# Editing an antibody against a DUF2783 protein

Our target was a DUF2783 domain-containing protein from Tardibacter chloracetimidivorans. The site was a helical surface where hydrophobic side chains sit among acidic and basic ones, and the binder was an antibody Fv.

The target sequence: MEVQMPKALTEDERHILKRLNGDVSTSDLVQMLFDLAGHLERDGQLACAKLASVAAMRLERQETSIH

The starting binder: VH: QVQLQESGPGLVKPSETLSLTCAVSGYSIGDEYVHGWIRQPPGKGLEWIGSILSKSYTTYNPSLKSRVTISVDTSKNQFSLKLSSVTAADTAVYYCAGTHILEDTFDNWGQGTLVTVSS VL: QSVLTQPPSVSAAPGQKVTISCSGSSSNIGNYGVSWYQQLPGTAPKRLIYDNKPSSSGIPDRFSGSKSGTSATLGITGLQTGDEADYYCGTKDISGPIVFGGGTKLEIK

Predicted complex (target, then binder):
Amino acid sequence: MEVQMPKALTEDERHILKRLNGDVSTSDLVQMLFDLAGHLERDGQLACAKLASVAAMRLERQETSIH
Amino acid sequence: QVQLQESGPGLVKPSETLSLTCAVSGYSIGDEYVHGWIRQPPGKGLEWIGSILSKSYTTYNPSLKSRVTISVDTSKNQFSLKLSSVTAADTAVYYCAGTHILEDTFDNWGQGTLVTVSS
Amino acid sequence: QSVLTQPPSVSAAPGQKVTISCSGSSSNIGNYGVSWYQQLPGTAPKRLIYDNKPSSSGIPDRFSGSKSGTSATLGITGLQTGDEADYYCGTKDISGPIVFGGGTKLEIK
């Protein structure tokens, strides 16, 4: 059985992880998920990009209804 | 069923701000929809102005980005366009539009409203 | 200058077939489904075709879309005088914008 080496993080992925290391608001997480969707899209991961966008929209909707 | 309707002044003076509102019925803006604005100068083609995916995430045409703000008011089920420092080149029919996030182009359009920039 | 290239006009007789071409690049048509919009005089654009399929169940089956590489085609058969309109192709670009063709005026003669 051959162990596949982990893929190295892109600059965009490193940027996202650095932002998560601080205090983040729901609005920040929504922004980061849309940024992630853009990165996934440019990398050819169109279905995953749509998933990230939907997650962002639902997270924002949940925050609004908590008011 | 689904309806989008533009409203706002049809005449704007040069250097002022063009301001339009789009009222949405038939679905909630807070659902997984993307909303945007497209304009069409008289006798010319369609130009995408920008899209709003959430209160905190908008995308803009780079040629307009410095002058454009798109925002959403979920409590009124409306979204809006502000375009600052207008000139005669901004005279156009302005359309609001929307589509589900799983699609990439707009399928629901308002009827359009002509905005004339004139002194 | 439109990002996508369309012929400025096409014409055909009632009952005939016409095709309208749309030429783009790998960053737009090559990556995304193409939409076709009909704009009747004085009206808003109506999306007829999304990703080579009817945009809704009310779209007549005489409208069809196809795509090959970085080019797309709208086909219209059984032309009627009510089909006289401007037609736009549109799609997403990988850089983020929605981009359109310059439009094609269809004349029914």

Every structure and outcome here reflects a prediction model's view of the interface, and none was measured in a lab. Binder residues are marked HC or LC, for heavy or light chain, and numbered sequentially along each; unmarked residues are the target's.

## Step 1: HC Y57R, LC K92H

We began with HC Y57R and LC K92H, and predicted affinity fell sharply relative to the starting design. In CDR-H2, HC Tyr57 had rested against Gln31 and Phe34, while in CDR-L3, LC Lys92 had formed a salt bridge with Glu41. Histidine, shorter and mostly neutral, might not sustain that bridge, but the variant had no reliable pose to inspect.

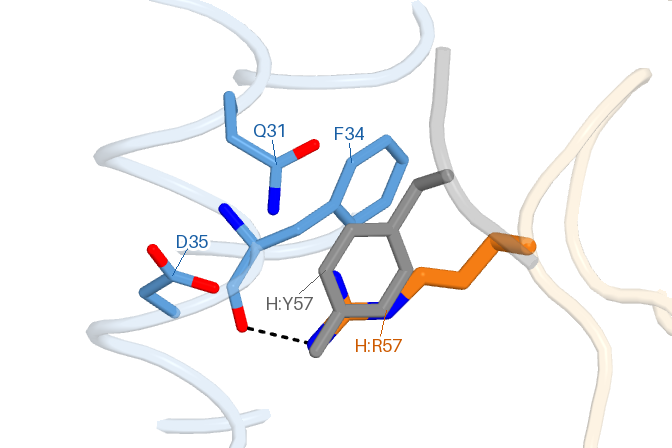
HC Y57R near Gln31, Phe34 and Asp35, with the old side chain gray, the new one orange and target residues blue. In every panel, a dashed line is a polar contact in that particular model; the description keeps to bonds found in a majority of the models.

## Step 2: HC G30E, Y33M, L53F

With HC G30E, Y33M and L53F, the modelled association improved, giving a new working design. In CDR-H1, HC positions 30 and 33 still only grazed the target. HC Phe53, like the leucine, lay against Phe34 and Met57, a hydrophobic patch that plausibly suited a broader ring. The three edits shared the credit.

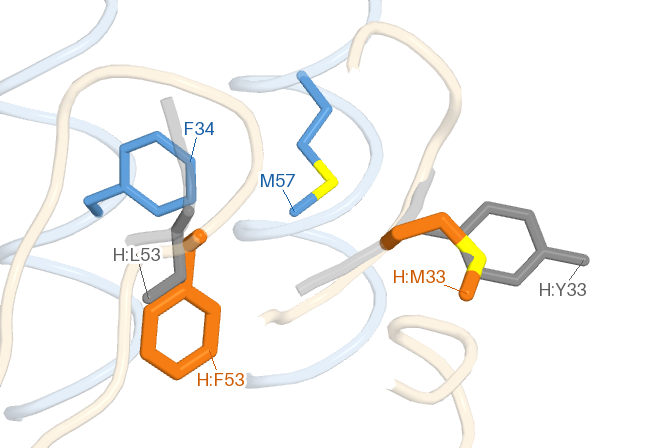
HC L53F and Y33M beside Phe34 and Met57.

## Step 3: HC E30T, Y57L

The HC E30T and Y57L variant was predicted to bind far worse than the working design. HC Thr30 stayed peripheral. HC Leu57 added contacts with Val30 and Ala56 but could not keep the hydrogen bond that tyrosine had by then made to Asp35, and HC Phe53 left Met57. Extra hydrophobic contact apparently failed to compensate.

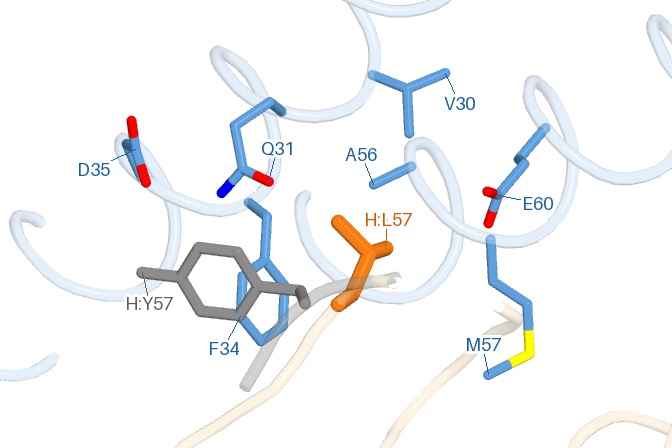
HC Y57L among Val30, Gln31, Phe34, Asp35, Ala56, Met57 and Glu60.

## Step 4: HC Y57R, LC S95D

Together, HC Y57R and LC S95D were strongly affinity-reducing in the prediction. LC Asp95 bridged to Arg42, where serine had made no lasting contact. HC Arg57 hydrogen-bonded to Gln31 and stayed on Phe34, but lost tyrosine's bond to Asp35. HC Phe53 and HC Ser54 both came off Met57, so a disturbed CDR-H2 may have outweighed the new bridge.

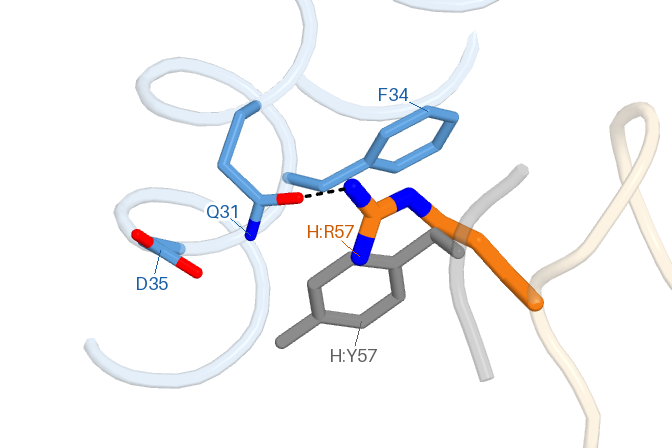
HC Y57R alongside Gln31, Phe34 and Asp35.

## Step 5: HC S54E, K55Y, LC I94Y

Introducing HC S54E, HC K55Y and LC I94Y greatly decreased predicted affinity, leaving no trustworthy pose. HC Ser54 had hydrogen-bonded to Glu60, HC Lys55 had lain against it, and LC Ile94 had leaned on Glu41 and Arg42. Placing an acid beside Glu60 while removing a lysine could have caused repulsion.

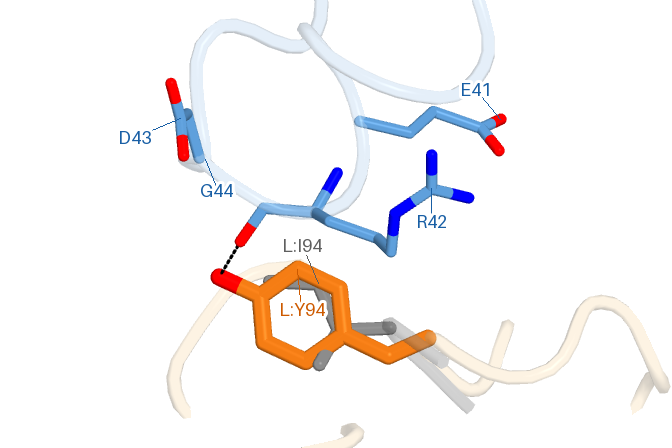
LC I94Y near Glu41, Arg42, Asp43 and Gly44.

## Step 6: HC D31S, Y57L

As a result of HC D31S and Y57L, much of the predicted affinity was lost, and the binder could not be placed reliably. HC Asp31 had only brushed Arg61. The likelier cost was again replacing HC Tyr57 with a side chain unable to hydrogen-bond to Asp35.

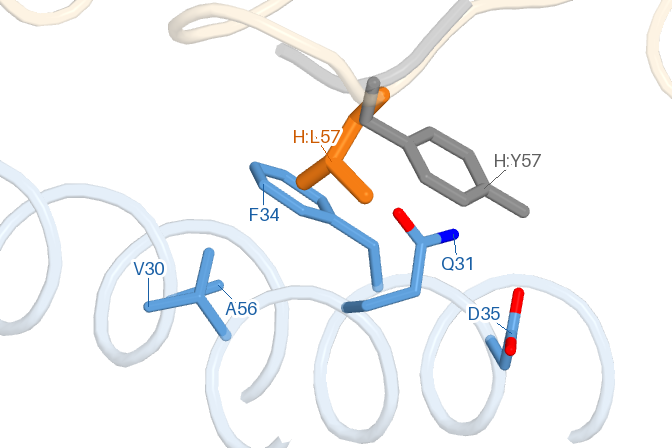
HC Y57L laid onto the earlier design's pose, near Val30, Gln31, Phe34, Asp35 and Ala56.

## Step 7: HC D31E, S54H, LC K92Q

Next came HC D31E, HC S54H and LC K92Q; computed affinity dropped steeply, with no dependable pose. The first edit kept an acid near Arg61. Histidine may have crowded the spot HC Ser54 occupied by Met57 and Glu60, and glutamine removed the charge that paired LC Lys92 with Glu41.

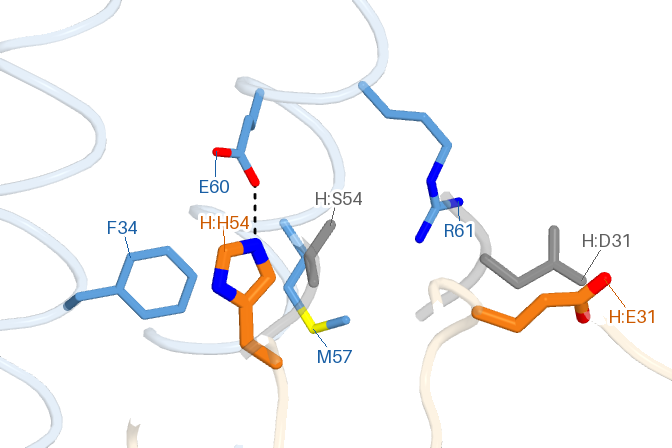
HC S54H and D31E near Phe34, Met57, Glu60 and Arg61.

## Step 8: HC K55I, Y57R

With HC K55I and Y57R, the predicted association strengthened, and this became the working design. HC Ile55 stayed against Glu60, giving up lysine's hydrogen bond to Thr64. HC Arg57 lay on Phe34, hydrogen-bonded to Gln31 and, unlike in step 4, formed a salt bridge with Asp35. Arginine's value here apparently depended on the edits accompanying it.

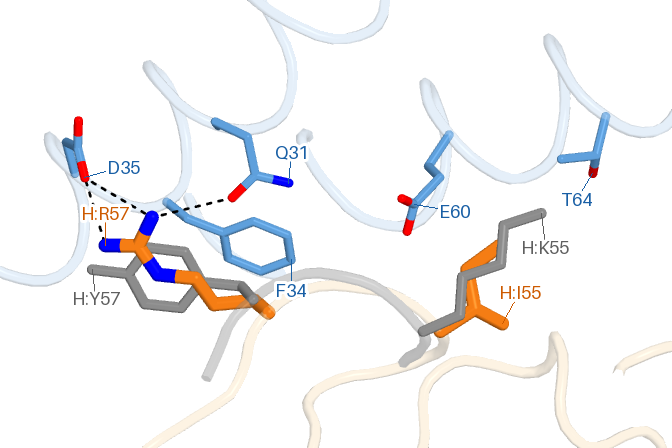
HC Y57R and K55I with Gln31, Phe34, Asp35, Glu60 and Thr64.

## Step 9: HC E30H, I55K, LC I94R

For the HC E30H, HC I55K and LC I94R variant, modelled binding was much weaker. HC His30 remained marginal, and the restored HC Lys55 only skimmed Glu60. LC Arg94 lost isoleucine's packing on Glu41, perhaps repelled by Arg42. HC Glu32, HC Phe53 and HC Ser54 all lost their packing on Met57.

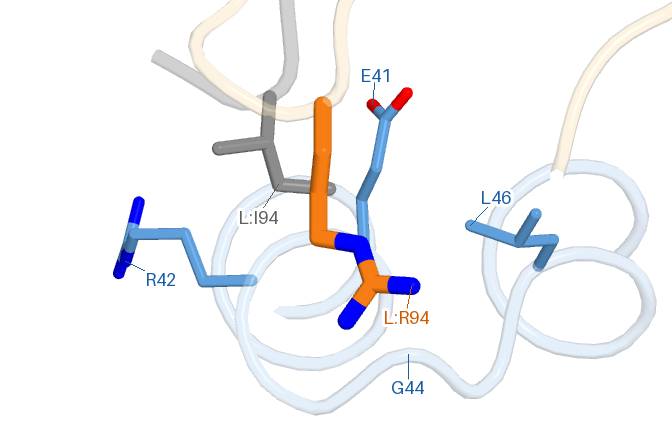
LC I94R near Glu41, Arg42, Gly44 and Leu46.

## Step 10: HC S54G, LC Y32F, S95D

The combination of HC S54G, LC Y32F and LC S95D was predicted to enhance affinity, and was carried forward as the working design. In CDR-L1, LC Phe32 stayed against Glu41 but lost tyrosine's hydrogen bond to it and contact with Leu46. LC Asp95 again paired with Arg42. HC Gly54 touched little, yet may have let the loop settle, since the HC Ile55 backbone now hydrogen-bonded to Glu60.

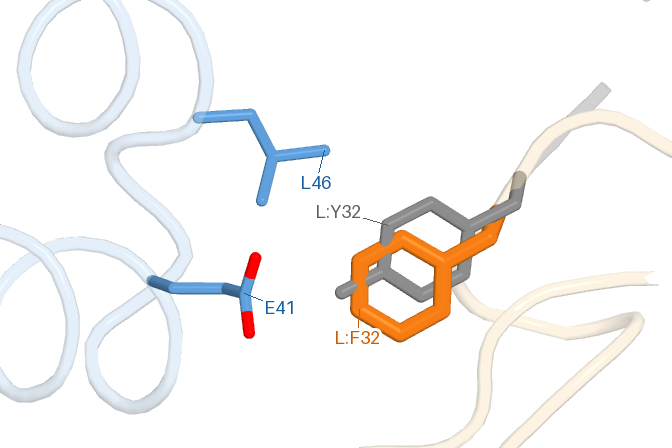
LC Y32F beside Glu41 and Leu46.

## Step 11: HC F53N, R57I

Introducing HC F53N and R57I cut predicted affinity sharply, and no credible pose emerged. Asparagine put a small polar group where a ring had covered Phe34 and Met57, while isoleucine could not reproduce arginine's bonds to Gln31 and Asp35. Either mismatch could have been responsible.

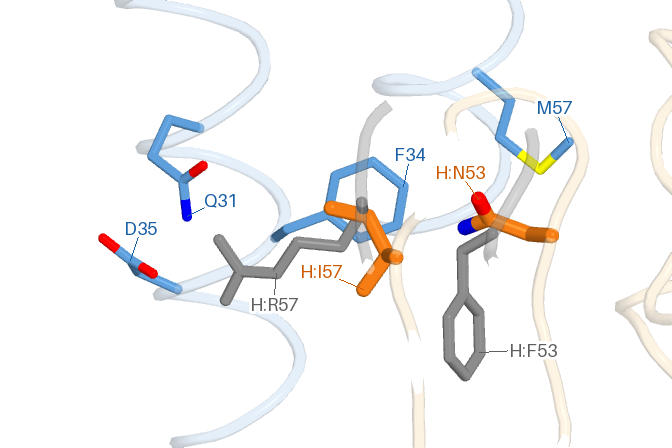
HC F53N and R57I near Gln31, Phe34, Asp35 and Met57.

## Step 12: HC I55L, I101F, LC I94L

As a result of HC I55L, HC I101F and LC I94L, computed affinity fell a long way. HC Leu55 kept its hold on Glu60, and LC Leu94 shifted from Arg42 to Glu41. In CDR-H3, HC Phe101 traded Ser53 and Met57 for packing on Lys50 and Val54. The larger ring may have shifted the binder, because both hydrogen bonds to Gln31 disappeared.

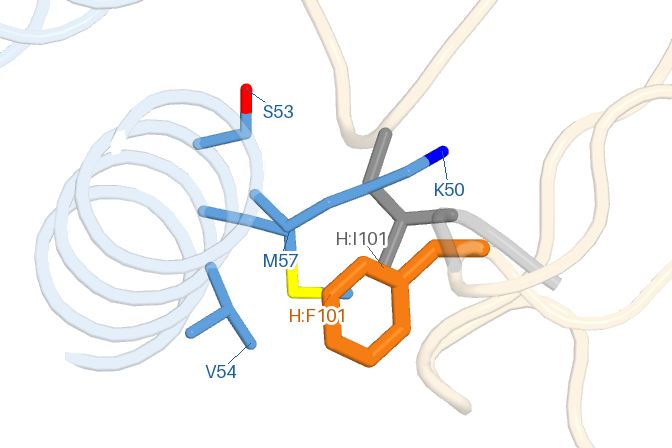
HC I101F among Lys50, Ser53, Val54 and Met57.

## Step 13: HC E30P, L102P, LC D95N

We then tried HC E30P, HC L102P and LC D95N; expected affinity decreased greatly. HC Pro30 still touched Arg61 but lacked the backbone hydrogen bond glutamate had acquired. HC Pro102 lost leucine's packing on Lys50, and neutral LC Asn95 let go of Arg42. The prolines may also have strained their loops.

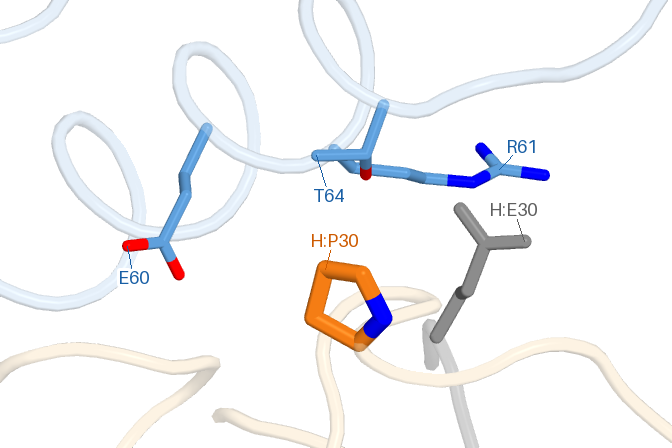
HC E30P near Glu60, Arg61 and Thr64.

## Step 14: HC F53D, R57L

With HC F53D and R57L, the modelled association deteriorated severely, and the pose was uncertain. The likely problems echoed step 11: a charge now faced hydrophobic Phe34 and Met57, and leucine offered nothing polar to Gln31 or Asp35.

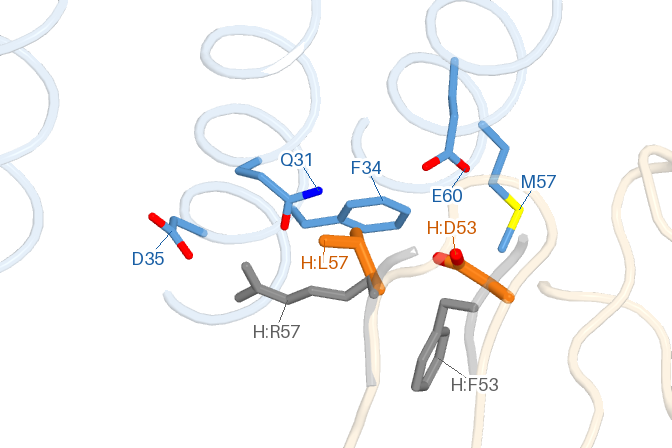
HC R57L and F53D laid onto the earlier design's pose, near Gln31, Phe34, Asp35, Met57 and Glu60.

## Step 15: HC E32D, L102W, LC D95Y

The HC E32D, HC L102W and LC D95Y variant was predicted to bind worse. The shorter HC Asp32 kept its salt bridges to Arg58 and Arg61 but no longer packed on Met57, nor did HC Phe53. LC Tyr95 abandoned Arg42. HC Trp102 reached beyond Lys50 to Leu51 and Val54, apparently without making up the difference.

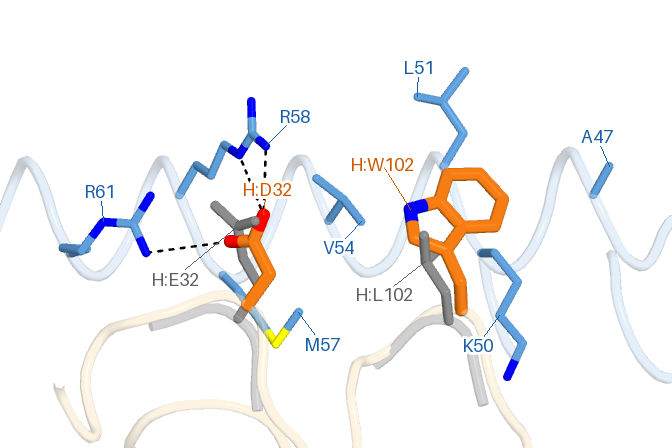
HC E32D and L102W with Ala47, Lys50, Leu51, Val54, Met57, Arg58 and Arg61.

## What this target wants

The best design came from step 10, with a confidently modelled interface and far better predicted binding than the start. It carried HC G30E, Y33M, L53F, S54G, K55I and Y57R, plus LC Y32F and S95D.

Its sequence: VH: QVQLQESGPGLVKPSETLSLTCAVSGYSIEDEMVHGWIRQPPGKGLEWIGSIFGISRTTYNPSLKSRVTISVDTSKNQFSLKLSSVTAADTAVYYCAGTHILEDTFDNWGQGTLVTVSS VL: QSVLTQPPSVSAAPGQKVTISCSGSSSNIGNFGVSWYQQLPGTAPKRLIYDNKPSSSGIPDRFSGSKSGTSATLGITGLQTGDEADYYCGTKDIDGPIVFGGGTKLEIK

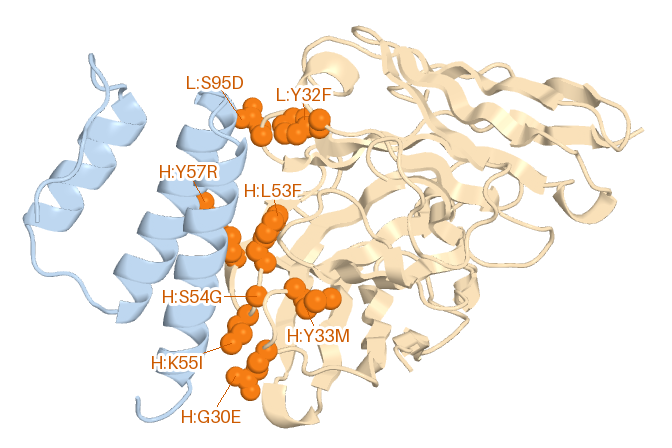
The whole final complex, target pale blue and binder pale orange, with side chains that differ from the start as orange spheres.

Edits always came in groups, so individual preferences remain inferences. The predictions favored hydrophobic cover for Phe34 and Met57, supplied by HC Phe53 and HC Ile101. Beside that patch, they favored a long side chain at HC 57 that could both lie on Phe34 and bond to Asp35, a small residue at HC 54, and HC Ile55 against Glu60. Around it, they favored complementary charges: HC Glu32 for Arg58 and Arg61, HC Asp104 for Lys50, LC Lys92 for Glu41 and LC Asp95 for Arg42.

They disfavored variants with aliphatic residues at HC 57, small polar ones at HC 53, bulk at HC 54, or no charge at LC 92. Whenever HC Phe53 slipped off Met57, predicted binding suffered, whatever contacts appeared elsewhere.